# Mutating a minibinder against a 2'-5' RNA ligase family protein

The starting design was a 67-residue minibinder that rested a strand, a helix and loops against a largely helical patch of its target, a 2'-5' RNA ligase family protein from Adhaeribacter.

Target sequence: MLAVASLLDQEYSEKVNKIVIQLDSIFGLKGVQLTPYPHLTWLTTDVSKMSVLKDYLRKLSEQSQPLSARTMGIGIFPGDKPVIYIPILRTREINRFHARLHQEIGEFSDQIGHFYDPNLWMPHLTLALGDTSSWSLAPVLHYLNQFRFDWTMNLDNLCIIKKSGDKFLKEEVYTFGEFVGKK

Starting design: MKVEVKRDEKGKIKEVDFYAYDEKGNLVSLDIKFNENGDITEEIVEMYARAFKEAVKEGRLKKSYKR

Backbone model:
Amino acid sequence: MLAVASLLDQEYSEKVNKIVIQLDSIFGLKGVQLTPYPHLTWLTTDVSKMSVLKDYLRKLSEQSQPLSARTMGIGIFPGDKPVIYIPILRTREINRFHARLHQEIGEFSDQIGHFYDPNLWMPHLTLALGDTSSWSLAPVLHYLNQFRFDWTMNLDNLCIIKKSGDKFLKEEVYTFGEFVGKK
Amino acid sequence: MKVEVKRDEKGKIKEVDFYAYDEKGNLVSLDIKFNENGDITEEIVEMYARAFKEAVKEGRLKKSYKR
């Protein structure tokens, strides 16, 4: 399984990373740093031919214009190791692009992650995962409650994120409206 | 452990600074700043103090430049 994602622009990557650094400094939360570039995951997928996925994303990106993504608030996915995140609003524009990716990648992929079904998908920016605990939620959420995370971001790329060794790497980044690898 | 609480003109806590000596005798610190939306009471400062004590124990803090 790999992730098809958009990286945040520099301004909002820096804003997210400052929060991540504070959560580490105050609470020792480091798990999210295994993927050290803030991003929106559109879907996860398992493909037999990586070249087909790369060609698809490149062509789609060349034909795409930047998308507006709006965030607001704080959320958790509950459990023994809860995920703490910034929700992204499911606007019509975001829903259309996600549904297109889901349908078109589904035509050549072996599998798409269950929670990326258009009826289930909860888009978000991850602030902490992997090394959280239900016992530490209260102080972490109290610290985060001072922030509103009411942002309007510009998403201008598609990329592939996959595990390589101990880290998650962004393998290819395709900027919207640019010809990557053009002749 | 030493704790300094900084307040704005209306008495609202805007910063909490923690200081302690680690196992090697180094002075270490952690400064936690809150914006105008922060809601920090003295009771809640104890919750952050516990986080600071854990940070000292785990060696996660850099040497303090001054008090």
């Amino acid at each position: 399984m790999l992730a098809v994602a958009s990286l945040l622009d520099q301004e909002y990557s820096e804003k997210v990373n400052k929060i991540v650094i504070q959560l580490d400094s105050i609470f020792g939360l480091k798990g999210v740093q295994l993927t050290p570039y803030p991003h929106l995951t559109w879907l996860t997928t398992d493909v037999s031919k990586m070249s087909v996925l790369k060609d698809y994303l490149r062509k789609l990106s060349e034909q795409s214009q930047p998308l507006s993504a709006r965030t607001m608030g704080i959320g958790i996915f509950p459990g023994d190791k809860p995920v703490i995140y910034i929700p992204i609003l499911r606007t019509r524009e975001i829903n259309r692009f996600h549904a297109r990716l889901h349908q078109e990648i589904g035509e050549f992929s072996d599998q798409i992650g269950h929670f990326y079904d258009p009826n289930l998908w909860m888009p978000h920016l991850t602030l902490a995962l992997g090394d959280t605990s239900s016992w530490s939620l209260a102080p972490v959420l109290h610290y985060l409650n001072q922030f509103r995370f009411d942002w309007t971001m510009n998403l201008d790329n598609l990329c592939i994120i996959k595990k390589s060794g101990d880290k998650f790497l962004k393998e290819e980044v395709y900027t919207f409206g640019e010809f990557v690898g053009k002749k | 452990m030493k704790v300094e609480v900084k307040r704005d003109e209306k008495g609202k806590i805007k910063e909490v600074d923690f200081y302690a000596y680690d196992e090697k005798g180094n002075l270490v610190s952690l400064d936690i700043k809150f914006n105008e939306n922060g809601d920090i009471t003295e009771e809640i400062v104890e919750m952050y103090a516990r986080a600071f004590k854990e940070a000292v124990k785990e060696g996660r803090l850099k040497k303090s430049y001054k008090r």

All structures and binding effects described here were predicted by computation, not measured in experiments.

On the binder's first helix, Y48 lay against target F27, H142 and Y143, hydrogen bonding to H142 and the Y143 backbone. Binder I44, M47 and A51 added packing nearby, as did I32 and F34 on the third strand. In the binder's loops, N35 and N37 hydrogen bonded to target Q146, and R60 to the backbone of target S25.

## 1. N37D + Y48L

N37D + Y48L gave a predicted loss against the working design, initially the starting sequence. The variant could not be placed reliably, so its contacts were unknown. Leucine lacks the ring and hydroxyl that Y48 had presented to target H142 and Y143, although either mutation could have been responsible.

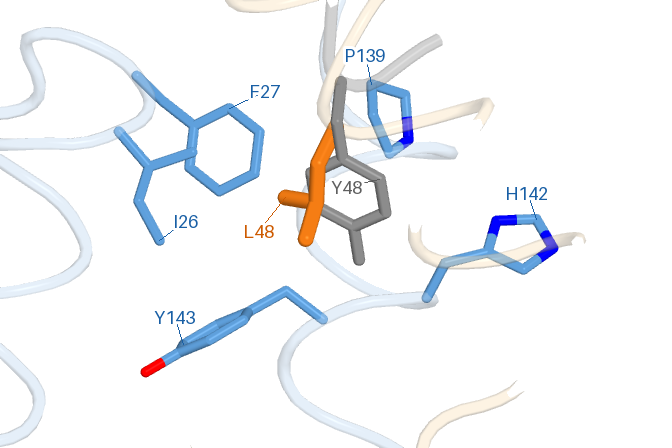
Y48L near target I26, F27, P139, H142 and Y143, with the old side chain gray, the new one orange and target residues blue. Throughout, dashed lines are the polar contacts of just the one model drawn; the description keeps to bonds found in a majority of the models.

## 2. N37D + R60K

Predicted affinity decreased with N37D + R60K, and no dependable binding geometry emerged. Aspartate lacks the amide donor that N37 could offer the backbone of target Q146. Lysine keeps arginine's charge but may have been a poorer partner for the backbone of target S25.

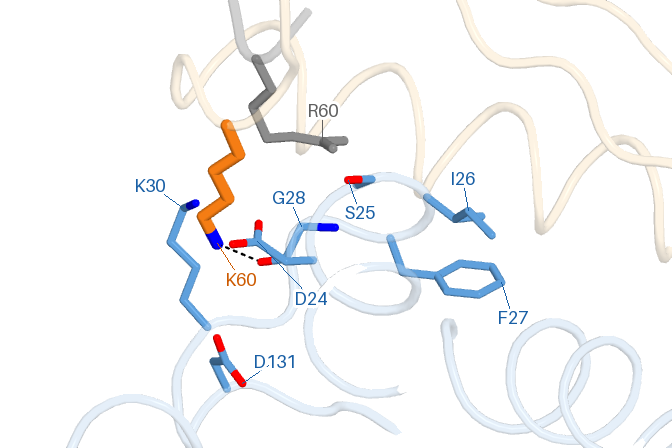
R60K near target D24, S25, G28 and K30.

## 3. N37D + Y48R

N37D + Y48R was predicted to destabilize the complex, leaving its arrangement uncertain. Arginine would bring charge where Y48 had met the rings of target F27 and Y143, a plausible penalty. However, N37D had accompanied every loss so far and could also have explained them.

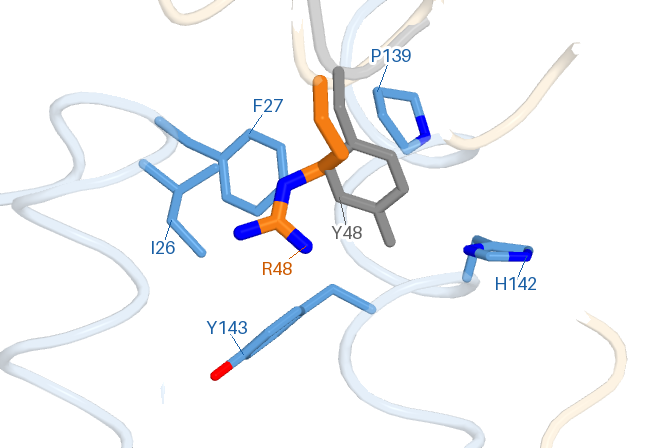
Y48R, overlaid on the earlier pose, near target F27, H142 and Y143.

## 4. G38L + R60Q

A predicted loss followed G38L + R60Q. Binder loop residue G38 had only grazed target Q146, while R60 had bonded to target S25 and leaned on G28. The shorter, neutral glutamine may have fallen short of that site, but there was no trustworthy pose to check.

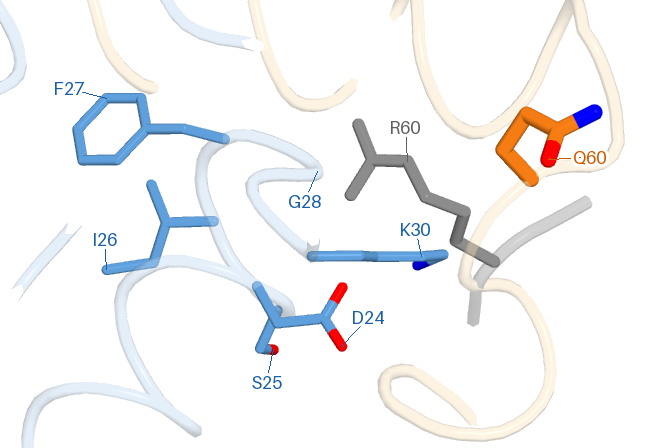
R60Q, overlaid on the earlier pose, near target D24, S25 and G28.

## 5. I32V + M47E + R60K

With I32V + M47E + R60K, predicted affinity decreased and the binder's position was unresolved. Valine shortened a strand side chain that had touched target I26 and Y143, and glutamate put charge where M47 had covered target P139 and H142. Either could have weakened nonpolar packing, quite apart from the removal of R60.

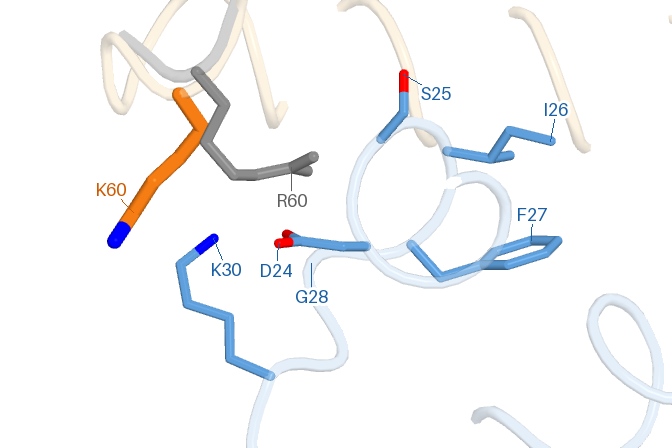
R60K, overlaid on the earlier pose, near target D24, S25 and G28.

## 6. K33A + N37Q

The pair K33A + N37Q produced a predicted loss, with no reliable placement. Binder K33 had made only glancing contact with target Y143 and Q146, whereas N37 had fitted against target Q146 and R148. Glutamine's extra carbon may have moved the amide out of hydrogen bonding position.

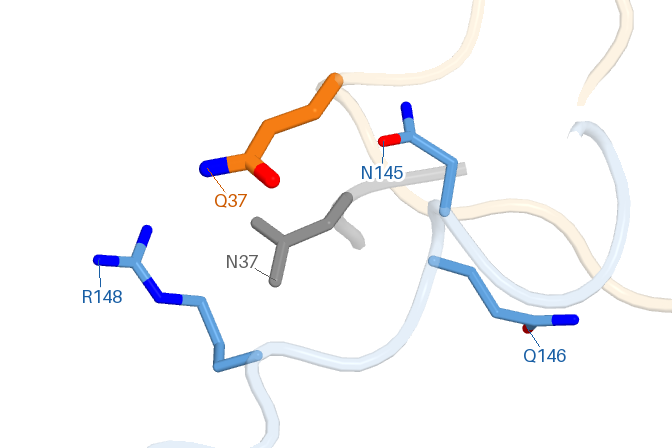
N37Q near target N145, Q146 and R148.

## 7. L30M + N35A + R60L

L30M + N35A + R60L was predicted to destabilize the complex. Binder L30 had sat at the fringe, near target S25 and I26, while N35 and R60 had hydrogen bonded to the target backbone. The new contacts were uncertain, but alanine and leucine side chains cannot form such bonds.

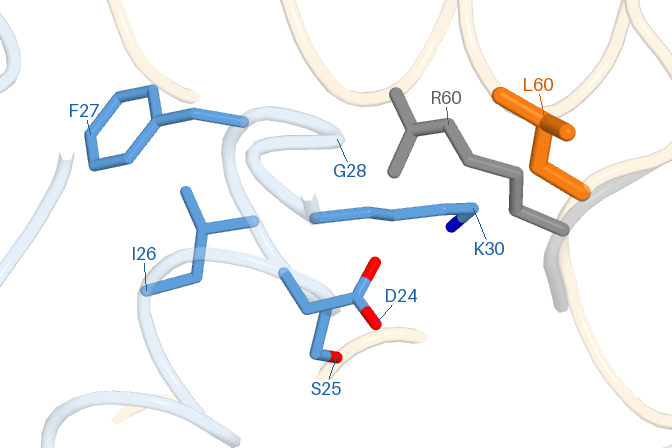
R60L, overlaid on the earlier pose, near target D24, S25 and G28.

## 8. K33Y + D39G

Predicted affinity fell with K33Y + D39G, and no clear binding mode was found. Binder D39 had bonded to target H142 through its backbone, which glycine retains. Added flexibility might nevertheless have loosened the loop presenting that bond.

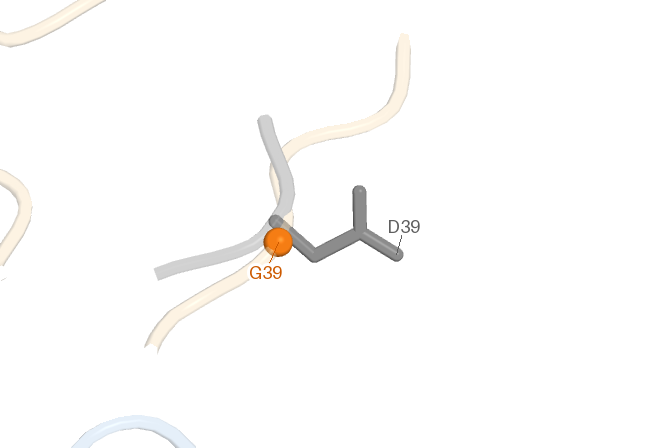
D39G, overlaid on the earlier pose, with no target residue close enough to draw.

## 9. K33R + F34L

K33R + F34L left predicted affinity essentially unchanged. Binder R33 made no lasting contact, while L34 kept the packing on target Q146 and added Y143. Binder M47 reached target A138, but I32 lost target Y143, and N37 lost its bond to target Q146 and its contact with R148. These shifts may have cancelled, and the starting sequence remained the working design.

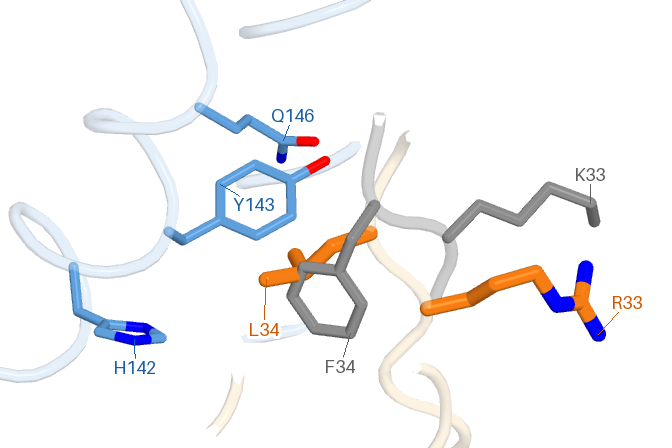
F34L and K33R near target H142, Y143 and Q146.

## 10. N26D + T41D

N26D + T41D gave a predicted gain and became the working design. Neither strand position 26 nor loop position 41 touched the target consistently, before or after. Elsewhere, binder I40 gained packing on target H142, and M47 on target A138. An indirect effect of charge or loop shape was possible, but the contacts did not establish a cause.

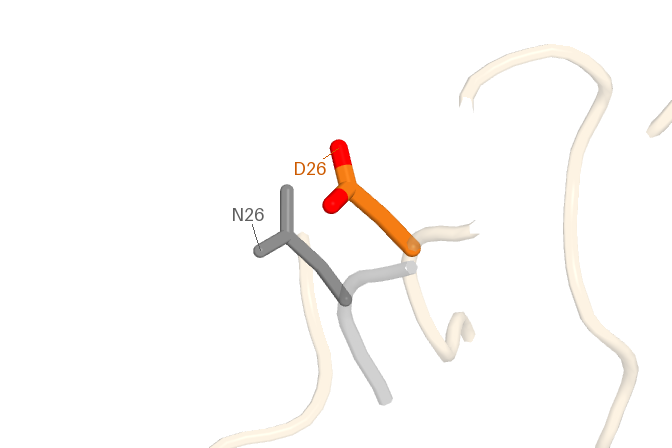
N26D, with no target residue close enough to draw.

## 11. K33Y + I40T + I44M

K33Y + I40T + I44M was predicted to stabilize the complex, and all three mutations were kept. On the binder helix, I44 had touched target H142, and the longer, flexible methionine also reached P139. Binder Y33 gained a backbone hydrogen bond to target Q146. These additions apparently outweighed reduced contact with target H142, which T40 only brushed and M47 no longer touched. No single mutation could be credited.

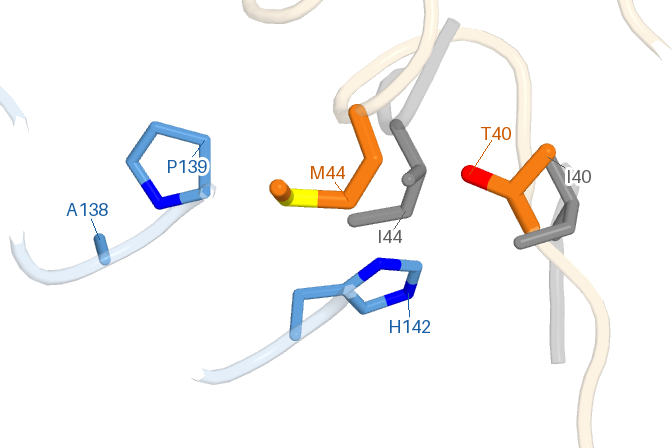
I44M and I40T near target A138, P139 and H142.

## 12. I32V + N35K + R60L

I32V + N35K + R60L caused a large predicted loss against the new working design, with no credible pose. Binder I32 had packed against target I26 and Y143, N35 had bonded to target Q146, and R60 had by then bonded to the backbone of target D24. Disturbing these separate anchors together probably left too little support.

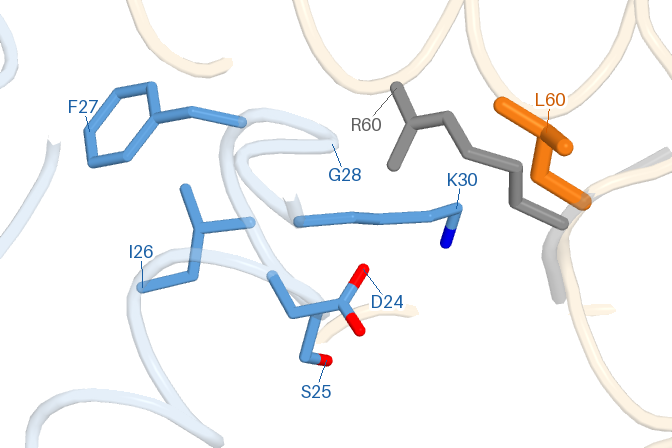
R60L, overlaid on the earlier pose, near target D24, S25 and G28.

## 13. F34W + R60N

Predicted affinity decreased sharply with F34W + R60N. Tryptophan kept the contacts F34 now made with target H142 and Y143 and added Q146, while binder Y48 traded packing on target H142 for I26. N60 gave up the bond to target D24 and the packing on G28, merely skimming K30. Losing arginine fitted the earlier pattern, although the bulky tryptophan may also have unsettled Y48.

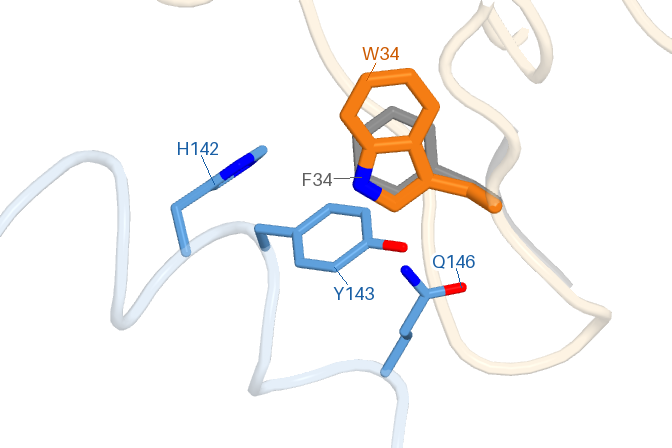
F34W near target H142, Y143 and Q146.

## 14. Y33R + M44Y + A51M

Y33R + M44Y + A51M was predicted to destabilize the complex severely, and the binder could not be positioned with confidence. Binder A51 had rested on target F27, and M44 on target P139 and H142, so larger side chains may have pushed the helix away. Y33 had bonded to target Q146 through its backbone, making that substitution harder to interpret.

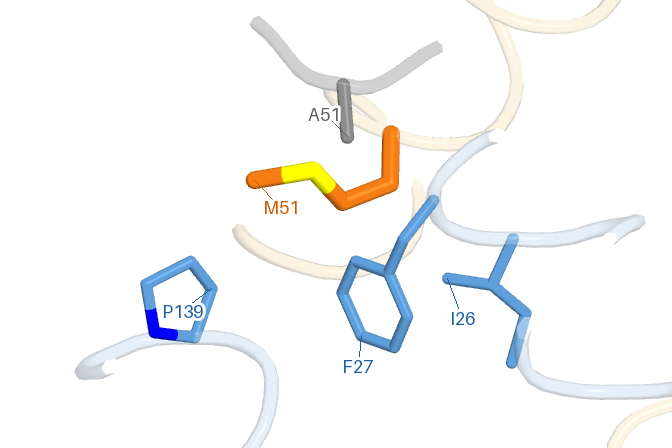
A51M near target I26, F27 and P139.

## 15. L30I + N35S + N37R

A large predicted loss came with L30I + N35S + N37R, whose contacts remained undefined. Binder L30 had been packing against target I26, N35 had bonded to target Q146, and N37 had lain against target Q146 and R148. Serine may have been too short, and arginine may have been repelled by target R148.

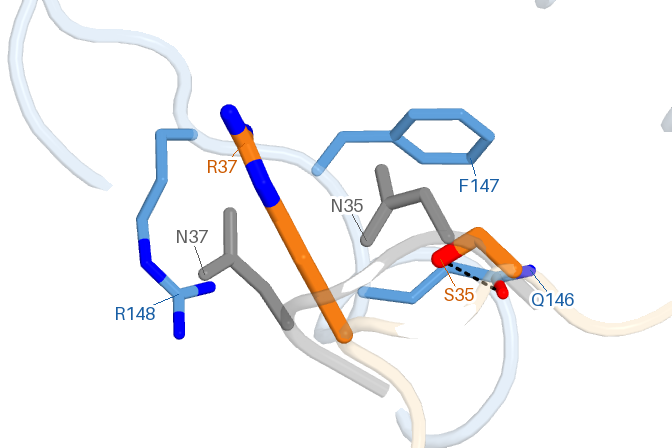
N35S and N37R near target Q146, F147 and R148.

## 16. G38I + E46K

Predicted affinity increased with G38I + E46K, and both mutations entered the working design. Where glycine had scarcely met target Q146, I38 packed against H142, N145 and Q146. Binder T40 gained a hydrogen bond to target H142, and Y48 gained packing on target I26 and a bond to the P139 backbone. Helix position 46 stayed out of steady contact, so filling space at 38 was the likelier explanation, though a charge effect could not be excluded.

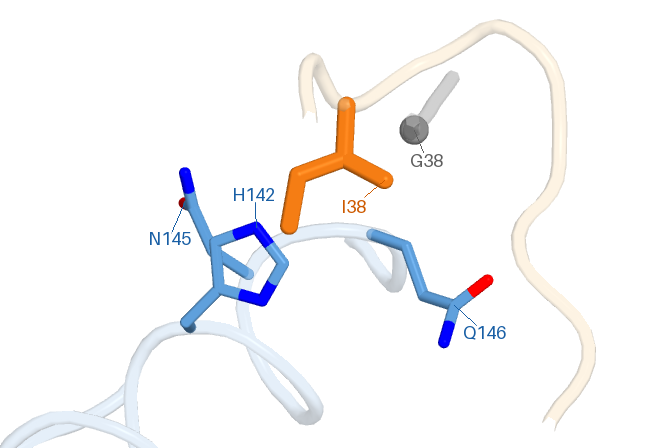
G38I near target H142, N145 and Q146.

## The final design and what the target favored

The best design carried N26D + K33Y + G38I + I40T + T41D + I44M + E46K, with a large predicted gain over the start and a confidently modelled interface.

Final design: MKVEVKRDEKGKIKEVDFYAYDEKGDLVSLDIYFNENIDTDEEMVKMYARAFKEAVKEGRLKKSYKR

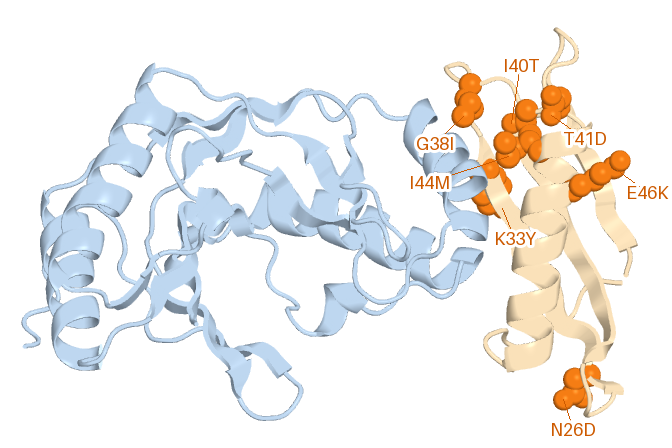
The final complex, with the target pale blue, the binder pale orange and side chains that differ from the start as orange spheres.

The predictions favored a binder with tyrosine at 48, packing on target I26, F27, H142 and Y143 while also hydrogen bonding. Nonpolar binder residues I32, F34, M44 and M47 and the small A51 surrounded it, and R50 touched target W135. Along target H142 to R148, the favored binder loop offered asparagine amides at 35 and 37, a branched hydrophobic side chain at 38, and hydrogen bonds from the D39 backbone and T40. Binder R60 supplied a long hydrogen bond donor to the backbone of target D24 and S25.

Every variant that replaced binder N35, N37, Y48 or R60 showed a predicted loss, as did those that trimmed I32, put glycine at 39, charged position 47 or enlarged A51. Because mutations always came in combination, these were changes the predictions suggested avoiding, with their individual costs unknown.